Design review of an antibody Fv against a Coralloluteibacterium DUF1876 protein

The starting design was an antibody Fv that sat across a helix and a neighbouring strand of a DUF1876 domain-containing protein from Coralloluteibacterium. All structures and binding effects here were predicted by a model, and experiments might show otherwise.

Target sequence: MTERFTRHETYEDYAITIRAHRAEADAAWELRVDIANPEGVRCMPAQRIANVEGASREDVAEVGLEQARILVYEFQKYGLEHQSRPPAED

Starting design: VH: EVQLVQSGAEVKKPGESLKISCQAFGYTFTFYAIEWIRQMPGQGLEWIGLILTRFSLTNYNENFKGQATLSADKSSSTAYLQWSSLKASDTAMYFCARALSPLWLQTGLLYWGQGTMVTVSS VL: DVVMTQTPLSLPVTPGEPASISCTSGQSVLDDDGYNYLHWYLQKPGQSPKLLIYKASDRFSGVPDRFSGSGSGTDFTLKISRVEAEDVGVYFCSQQLGVPVTFGQGTKLEIK

Backbone model:
């Protein structure tokens, strides 16, 4: 049975959403990490992280959350050279 | 300046093991994955796998599971590729690389080590 | 595994003339974020690969504007508007949307 969970977090006024799923209880998790700026606009490509293992859903989510915090930190420090192009450029 | 410095060339016999190092400079090592790619002589590029250095979380090309092992030492900012039981067909240049941004799959490989030539011959 | 197919594999070019390299992926590399996760590299003789174009069409900083990338989904093209001697080497496309990361076979660009 497919398991799924979602976590929401705020970091430096960025909204982070972690969506996790696995095919069955013994499988590793796959995560999708979405980051939106303070205006609620997705400002970075979704981070996709495979083969995540953890004893609890909190441990699994922390992998995605920590990666998102690193992305926010690097974008704030280095500006546009580290940011992906917005997906709705058109 | 971001730089990846690999260990030197090696000459091996079939059945021996390999351990290549890739030392990172000029950035926060635990913020980025290290990816490994090999190139057999006169041929194209073959992705071996990656390691998210902060979590030691690895993802391997299925063709190399059981042969390749990726690890990282955060205190020395060094990633390692280990290869068990080398065959002559493992003769190749081995590269480590880091992506343009902390996104582990999506932004292209910007920084490449200089390569480690591994020759496996009887 | 997503198979990446490049054509041609050998590309002799007269200096000053254009060059074009095709890359076809076995599955779409267009993500639901609207970007194509297809990258182009140049490996000059004796060197490590260098990133030229990322996400199909974005030139990396310092790459001459005679290089351009285009395409979407499964069909991509790298163009060099006027080939120079320094452009000699092997060009690779790569998809990095999922694992395993895969590369085209390479296109060897040579001066006639």
């Amino acid at each position: 049975m497919t398991e799924r969970f979602t976590r929401h977090e705020t970091y430096e006024d960025y909204a982070i959403t972690i969506r996790a799923h696995r095919a069955e209880a013994d499988a590793a998790w796959e995560l999708r990490v979405d980051i939106a700026n303070p205006e609620g606009v997705r400002c970075m490509p979704a981070q996709r992280i495979a083969n995540v293992e953890g004893a609890s859903r909190e441990d699994v989510a922390e992998v995605g959350l920590e990666q998102a915090r690193i992305l926010v930190y690097e974008f704030q420090k280095y500006g546009l050279e580290h940011q992906s192009r917005p997906p709705a450029e058109d | 300046e971001v730089q990846l410095v690999q260990s030197g060339a090696e000459v091996k016999k079939p059945g021996e093991s390999l351990k290549i190092s890739c030392q990172a400079f000029g950035y926060t090592f635990t913020f980025y994955a290290i990816e490994w790619i090999r190139q057999m002589p006169g041929q194209g590029l073959e992705w071996i796998g990656l390691i998210l250095t902060r979590f030691s979380l690895t993802n391997y090309n299925e063709n190399f599971k059981g042969q390749a092992t990726l690890s990282a030492d955060k205190s020395s900012s060094t990633a390692y590729l280990q290869w068990s039981s080398l065959k002559a067909s493992d003769t190749a240049m081995y590269f480590c690389a880091r992506a343009l941004s902390p996104l582990w799959l999506q932004t292209g490989l910007l920084y490449w080590g200089q390569g480690t030539m591994v020759t496996v011959s009887s | 595994d997503v198979v990446m197919t490049q054509t041609p594999l050998s590309l002799p070019v007269t200096p000053g003339e254009p060059a074009s390299i095709s890359c076809t992926s076995g599955q779409s590399v267009l993500d639901d974020d609207g970007y194509n996760y297809l990258h182009w590299y140049l490996q000059k003789p004796g060197q490590s690969p260098k990133l030229l174009i990322y996400k199909a069409s974005d030139r990396f900083s310092g790459v001459p504007d005679r290089f351009s990338g285009s395409g979407s989904g499964t069909d991509f093209t790298l163009k060099i508007s006027r080939v120079e001697a320094e452009d000699v080497g092997v060009y690779f496309c790569s998809q990095q949307l999922g694992v395993p990361v895969t590369f085209g076979q390479g296109t060897k660009l040579e001066i006639k």

Numbering is sequential along each chain, and residues without a chain label are the target's. On the helix, heavy-chain F31 lay against I70, Y73 and E74, heavy-chain Y32 hydrogen-bonded to E74, heavy-chain R54 paired with E66, and heavy-chain F55 covered V63 and E66. Heavy-chain P102, L103 and W104, in CDR-H3, spanned helix and strand. Light-chain D31 formed a salt bridge with R48, and light-chain D32 with both R32 and R48.

1. Heavy-chain S101T, in CDR-H3, was predicted to impair binding. Serine had only grazed H82, and threonine grazed L80 instead. Heavy-chain L52 gained contact with I49, but heavy-chain Q106 lost its hydrogen bond to the A46 backbone, so the added methyl group may have disturbed the loop. The starting sequence remained the working design.

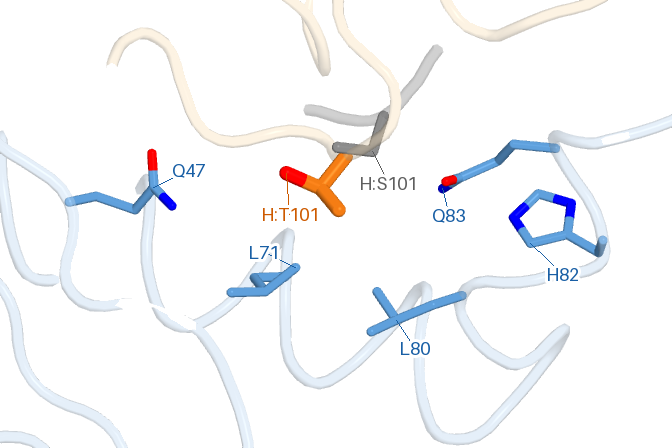
Heavy-chain S101T, with the old side chain gray, the new one orange, and target residues including L80 and H82 blue. Each close-up shows one of several predicted models, with close polar atoms joined by dashes; the text counts only contacts that most of the models share.

2. Heavy-chain L57I, in CDR-H2, was predicted to improve binding. Leucine had rested on V52, whereas isoleucine met both N51 and V52. Moving the branch nearer the backbone may have fitted this strand better while keeping the side chain hydrophobic. The mutation entered the working design.

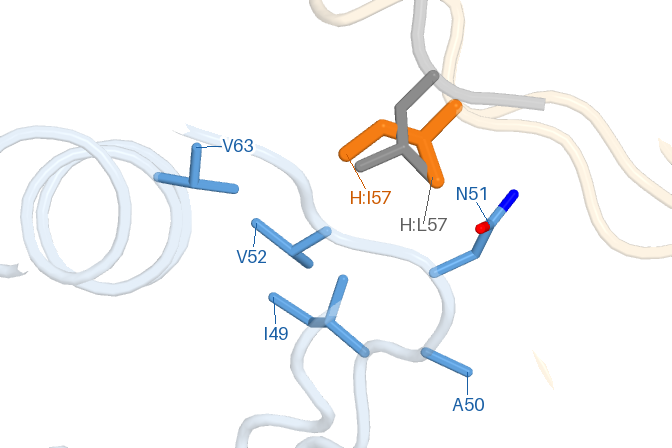
Heavy-chain L57I beside target N51 and V52.

3. Heavy-chain P102D was expected to hurt badly. Proline had nestled against I70, L71 and E74, with a backbone hydrogen bond to Q67. Aspartate kept only the L71 packing and put a negative charge near E74, which probably repelled it. Heavy-chain Q106 also lost its bond to A46, and the mutation was dropped.

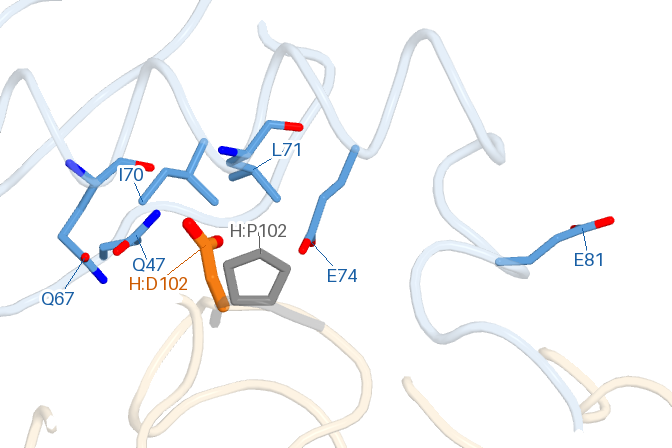
Heavy-chain P102D with target Q67, I70, L71 and E74.

4. With heavy-chain S101R, binding was predicted to be strongly impaired. Serine had no stable partner in the working design, while arginine reached P45 and Q83. However, the Fv shifted: heavy-chain L103 gained Q67, but heavy-chain I57 left V52, and heavy-chain P102 lost I70 and its Q67 bond. Making room for arginine apparently cost more than it returned, so serine stayed.

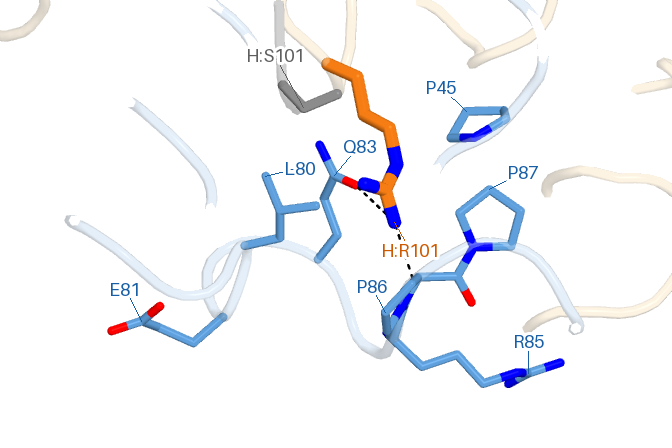
Heavy-chain S101R near target P45, L80 and Q83.

5. This step paired heavy-chain P102F with light-chain N36V and was expected to hurt. Phenylalanine lay against L71, E74 and Q83 but gave up I70 and the Q67 bond, while valine, in CDR-L1, lost a faint contact with A88. New contacts from heavy-chain R54 to I70 and light-chain Y35 to M44 evidently did not compensate. Neither mutation could be blamed alone, and neither was kept.

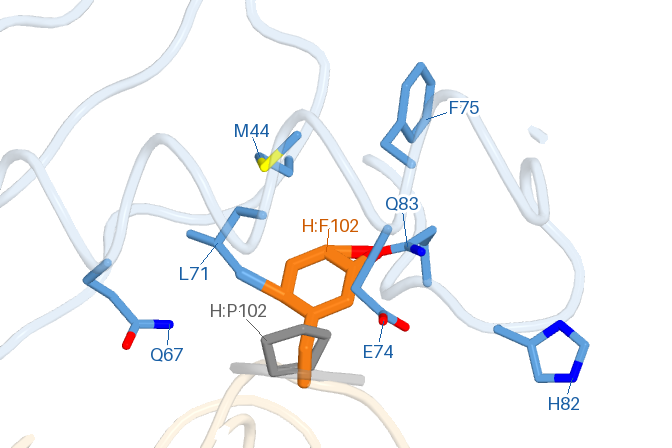
Heavy-chain P102F among target Q67, L71, E74 and Q83.

6. Heavy-chain P102D and L103P together were predicted to impair binding severely and were discarded. The original residues had gripped the helix, with the leucine also touching P45 and Q47. The variant could not be placed reliably, so its contacts were unknown. Aspartate had already fared badly alone, which left the new proline's share unclear.

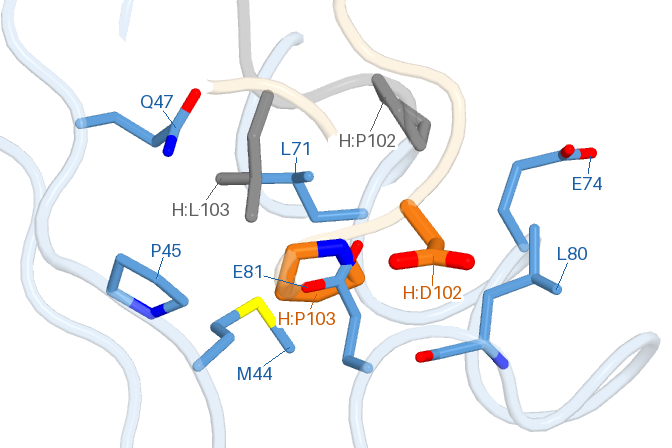
Heavy-chain P102D and L103P, laid onto the earlier design's pose, near target P45, Q47, L71 and E74.

7. Combining heavy-chain Y32H, in CDR-H1, with light-chain D33N, in CDR-L1, was expected to hurt. The shorter histidine only skimmed E74, where tyrosine had made a hydrogen bond, and asparagine bonded to R42 in place of the A46 backbone. As the Fv moved, heavy-chain I57 gained V63, but heavy-chain F31 lost E74, heavy-chain P102 its Q67 bond, and heavy-chain L103 its P45 contact. The two effects could not be separated, and both mutations were set aside.

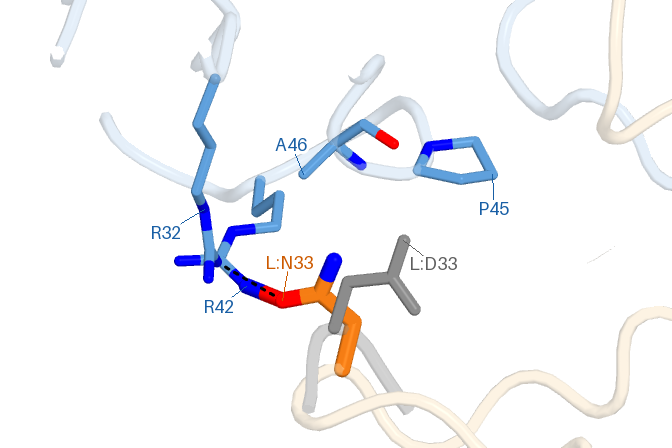
Light-chain D33N with target R42 and A46.

8. Heavy-chain I57L with heavy-chain W104F left predicted binding about the same, and the working design stood. Phenylalanine still lay on R48 and I49 but lacked tryptophan's contacts with Q47 and Q67 and its hydrogen bond to the R48 backbone. In the shifted pose, light-chain contacts with P45 and A46 also lapsed. The restored leucine touched both N51 and V52, so reaching N51 was not unique to isoleucine. Breaking even despite undoing step 2 suggested that the smaller ring was tolerated.

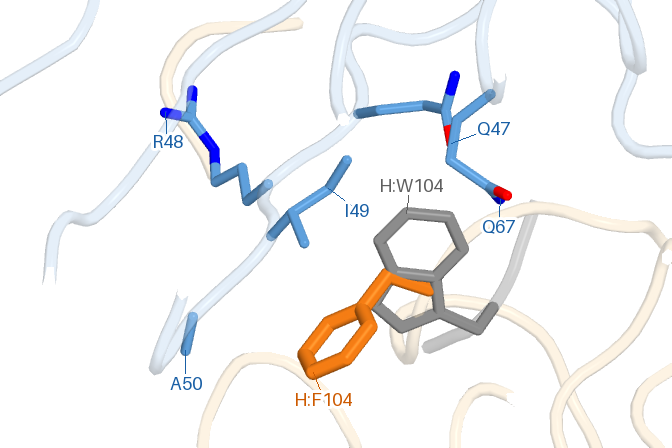
Heavy-chain W104F against target Q47, R48 and I49.

9. Heavy-chain N59F plus heavy-chain S101G was predicted to impair binding greatly. Asparagine, in CDR-H2, had only brushed A50 and N51, and serine had no lasting contact. No trustworthy pose emerged, so contacts could not explain the result. Crowding by the ring or loosening of CDR-H3 by glycine were both possible. The pair was dropped.

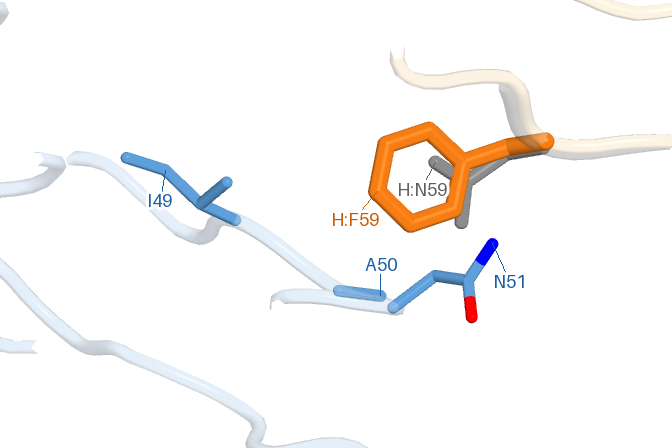
Heavy-chain N59F, laid onto the earlier design's pose, beside target I49, A50 and N51.

10. Light-chain D31K and Y37N, both in CDR-L1, were expected to hurt substantially. Aspartate had formed salt bridges with R32 and R48 in the working design, whereas lysine brought a positive charge close to R48. Asparagine lost tyrosine's contact with P45, the pose moved, and heavy-chain W104 lost its R48 bond. Charge repulsion was a likely contributor, though it was not tested alone. Neither mutation went forward.

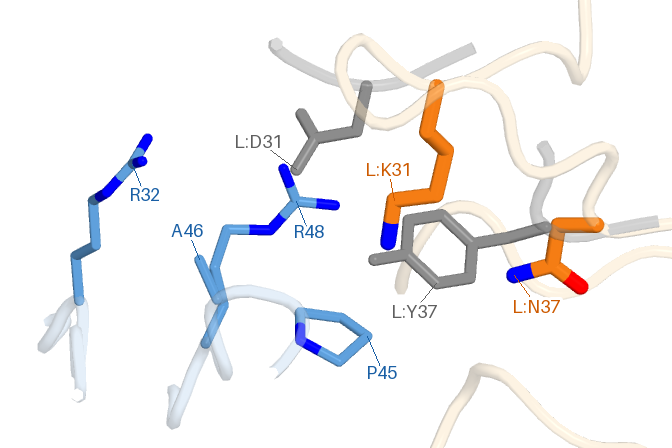
Light-chain D31K and Y37N with target R32, P45 and R48.

11. Light-chain D33P was expected to make little difference. Proline traded the hydrogen bond and packing at A46 for contact with P45. The Fv resettled, with heavy-chain R54 packing against E66 and heavy-chain W104 losing its R48 bond. Gains and losses appeared to cancel, and aspartate was retained.

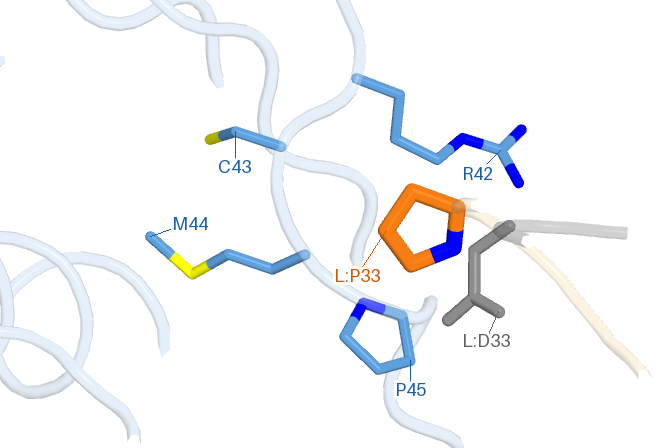
Light-chain D33P near target M44 and P45, with the old binder laid onto the new pose.

12. In CDR-H2, heavy-chain F55Y was predicted to impair binding. Tyrosine kept V63 and replaced packing on E66 with a hydrogen bond to it. The pose shifted: heavy-chain R54 packed against E66, heavy-chain L103 exchanged P45 for Q67, and heavy-chain Q106 lost its A46 bond. The new hydrogen bond perhaps failed to repay that rearrangement and the cost of taking the hydroxyl out of water. Phenylalanine stayed.

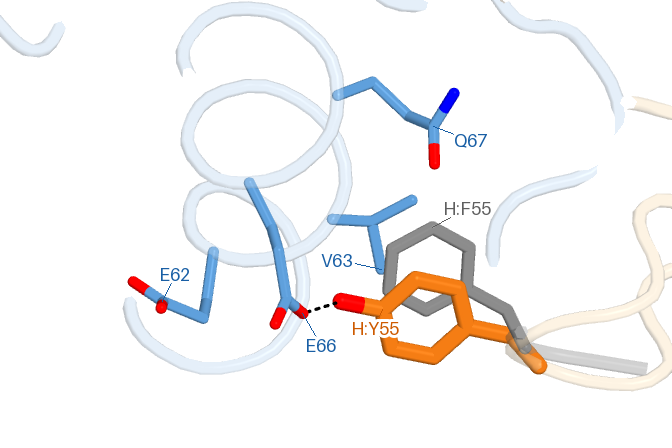
Heavy-chain F55Y beside target V63 and E66.

13. Heavy-chain F31L, in CDR-H1, was expected to hurt a great deal and was not adopted. Leucine held I70 and E74 and made a backbone hydrogen bond to Q67, but no longer reached Y73. Heavy-chain R54 gained packing on E66 and I70, while heavy-chain P102 lost Q67, I70 and E74. The aromatic ring may have both covered the helix and helped seat CDR-H3.

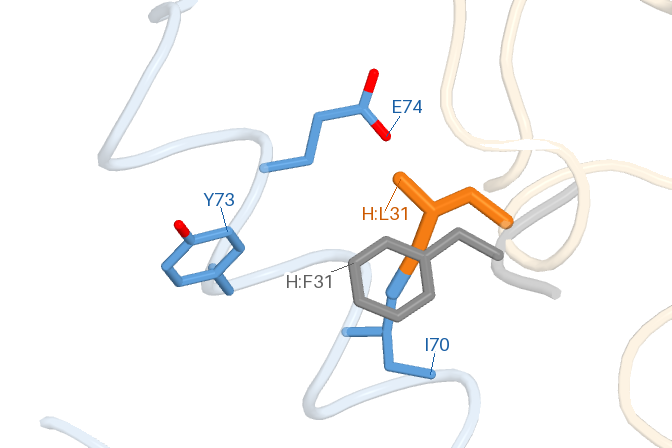
Heavy-chain F31L against target I70, Y73 and E74.

14. For heavy-chain F55I, the prediction was sharply impaired binding. Phenylalanine had packed against V63 and E66, but isoleucine made only glancing contact with those residues and Q67, and the Fv shifted. The shorter, branched side chain probably lacked the ring's reach and flat surface. The working design was unchanged.

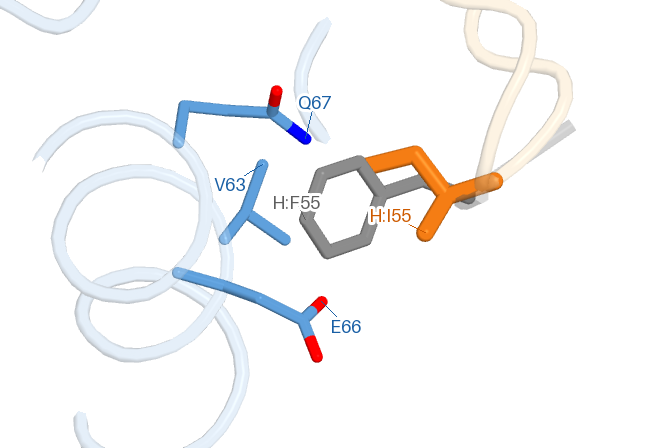
Heavy-chain F55I with target V63, E66 and Q67.

15. Heavy-chain F55I accompanied by light-chain L97Y, in CDR-L3, was predicted to impair binding heavily. The light-chain leucine had scarcely reached R48, and the variant's placement was too uncertain to assign new contacts. Tyrosine did not rescue the loss of the heavy-chain ring, and its own effect remained unknown. Both mutations were discarded.

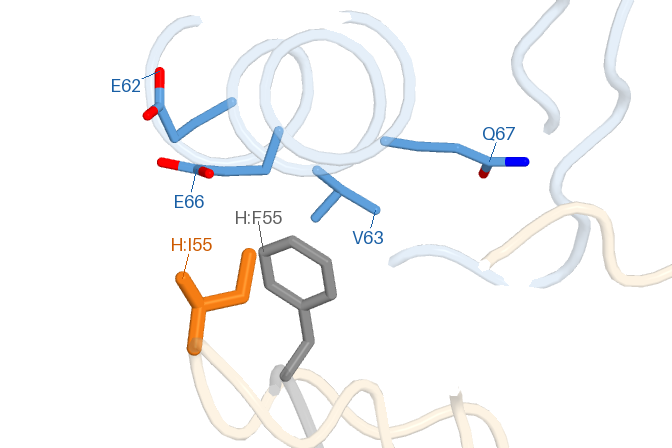
Heavy-chain F55I near target E62, V63, E66 and Q67.

16. Heavy-chain P102A together with heavy-chain L103A was expected to help. The first alanine gave up proline's packing but made backbone hydrogen bonds to both Q67 and E74, plausibly because alanine has the amide hydrogen that proline lacks. The second only brushed Q47 and L71, where leucine had packed against both and P45. In the shifted pose, heavy-chain Q106 met P45 and light-chain Y54 bonded to Q83, while heavy-chain F31 lost E74 and heavy-chain W104 its R48 bond. Smaller side chains may have let the loop settle better, though neither mutation could be credited alone. Both were kept.

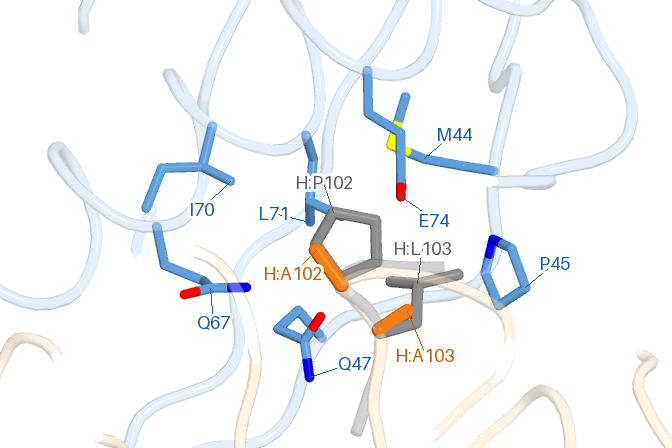
Heavy-chain P102A and L103A among target Q47, Q67, L71 and E74.

The best design carried heavy-chain L57I, P102A and L103A. It was predicted to bind far better than the start, and its interface was modelled with confidence.

Final design: VH: EVQLVQSGAEVKKPGESLKISCQAFGYTFTFYAIEWIRQMPGQGLEWIGLILTRFSITNYNENFKGQATLSADKSSSTAYLQWSSLKASDTAMYFCARALSAAWLQTGLLYWGQGTMVTVSS VL: DVVMTQTPLSLPVTPGEPASISCTSGQSVLDDDGYNYLHWYLQKPGQSPKLLIYKASDRFSGVPDRFSGSGSGTDFTLKISRVEAEDVGVYFCSQQLGVPVTFGQGTKLEIK

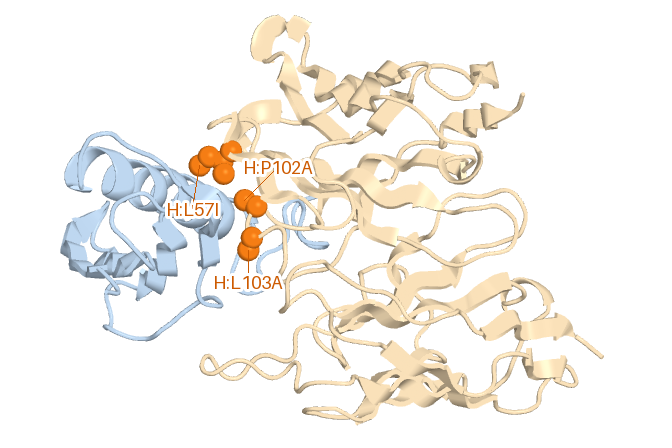
The final complex, with the target pale blue, the binder pale orange, and heavy-chain L57I, P102A and L103A as orange spheres.

On the target's helix, the predictions favored phenylalanine at heavy-chain 31, over I70 and Y73, and at heavy-chain 55, over V63 and E66. Heavy-chain Y32 and R54 supplied polar partners for E74 and E66. In CDR-H3, the preference was for paired alanines at heavy-chain 102 and 103, with the backbone bonded to Q67 and E74. Along the strand, the favored arrangement was isoleucine at heavy-chain 57, an aromatic ring at heavy-chain 104, a hydrogen bond from heavy-chain Q106 to A46, and acidic light-chain 31 and 32 facing the target's R32 and R48.

The predictions argued against aliphatic replacements for either phenylalanine, tyrosine at heavy-chain 55, enlarging heavy-chain S101, negative charge beside E74 and, less certainly, positive charge beside R48. They also favored judging each new contact by what it displaced elsewhere in the interface.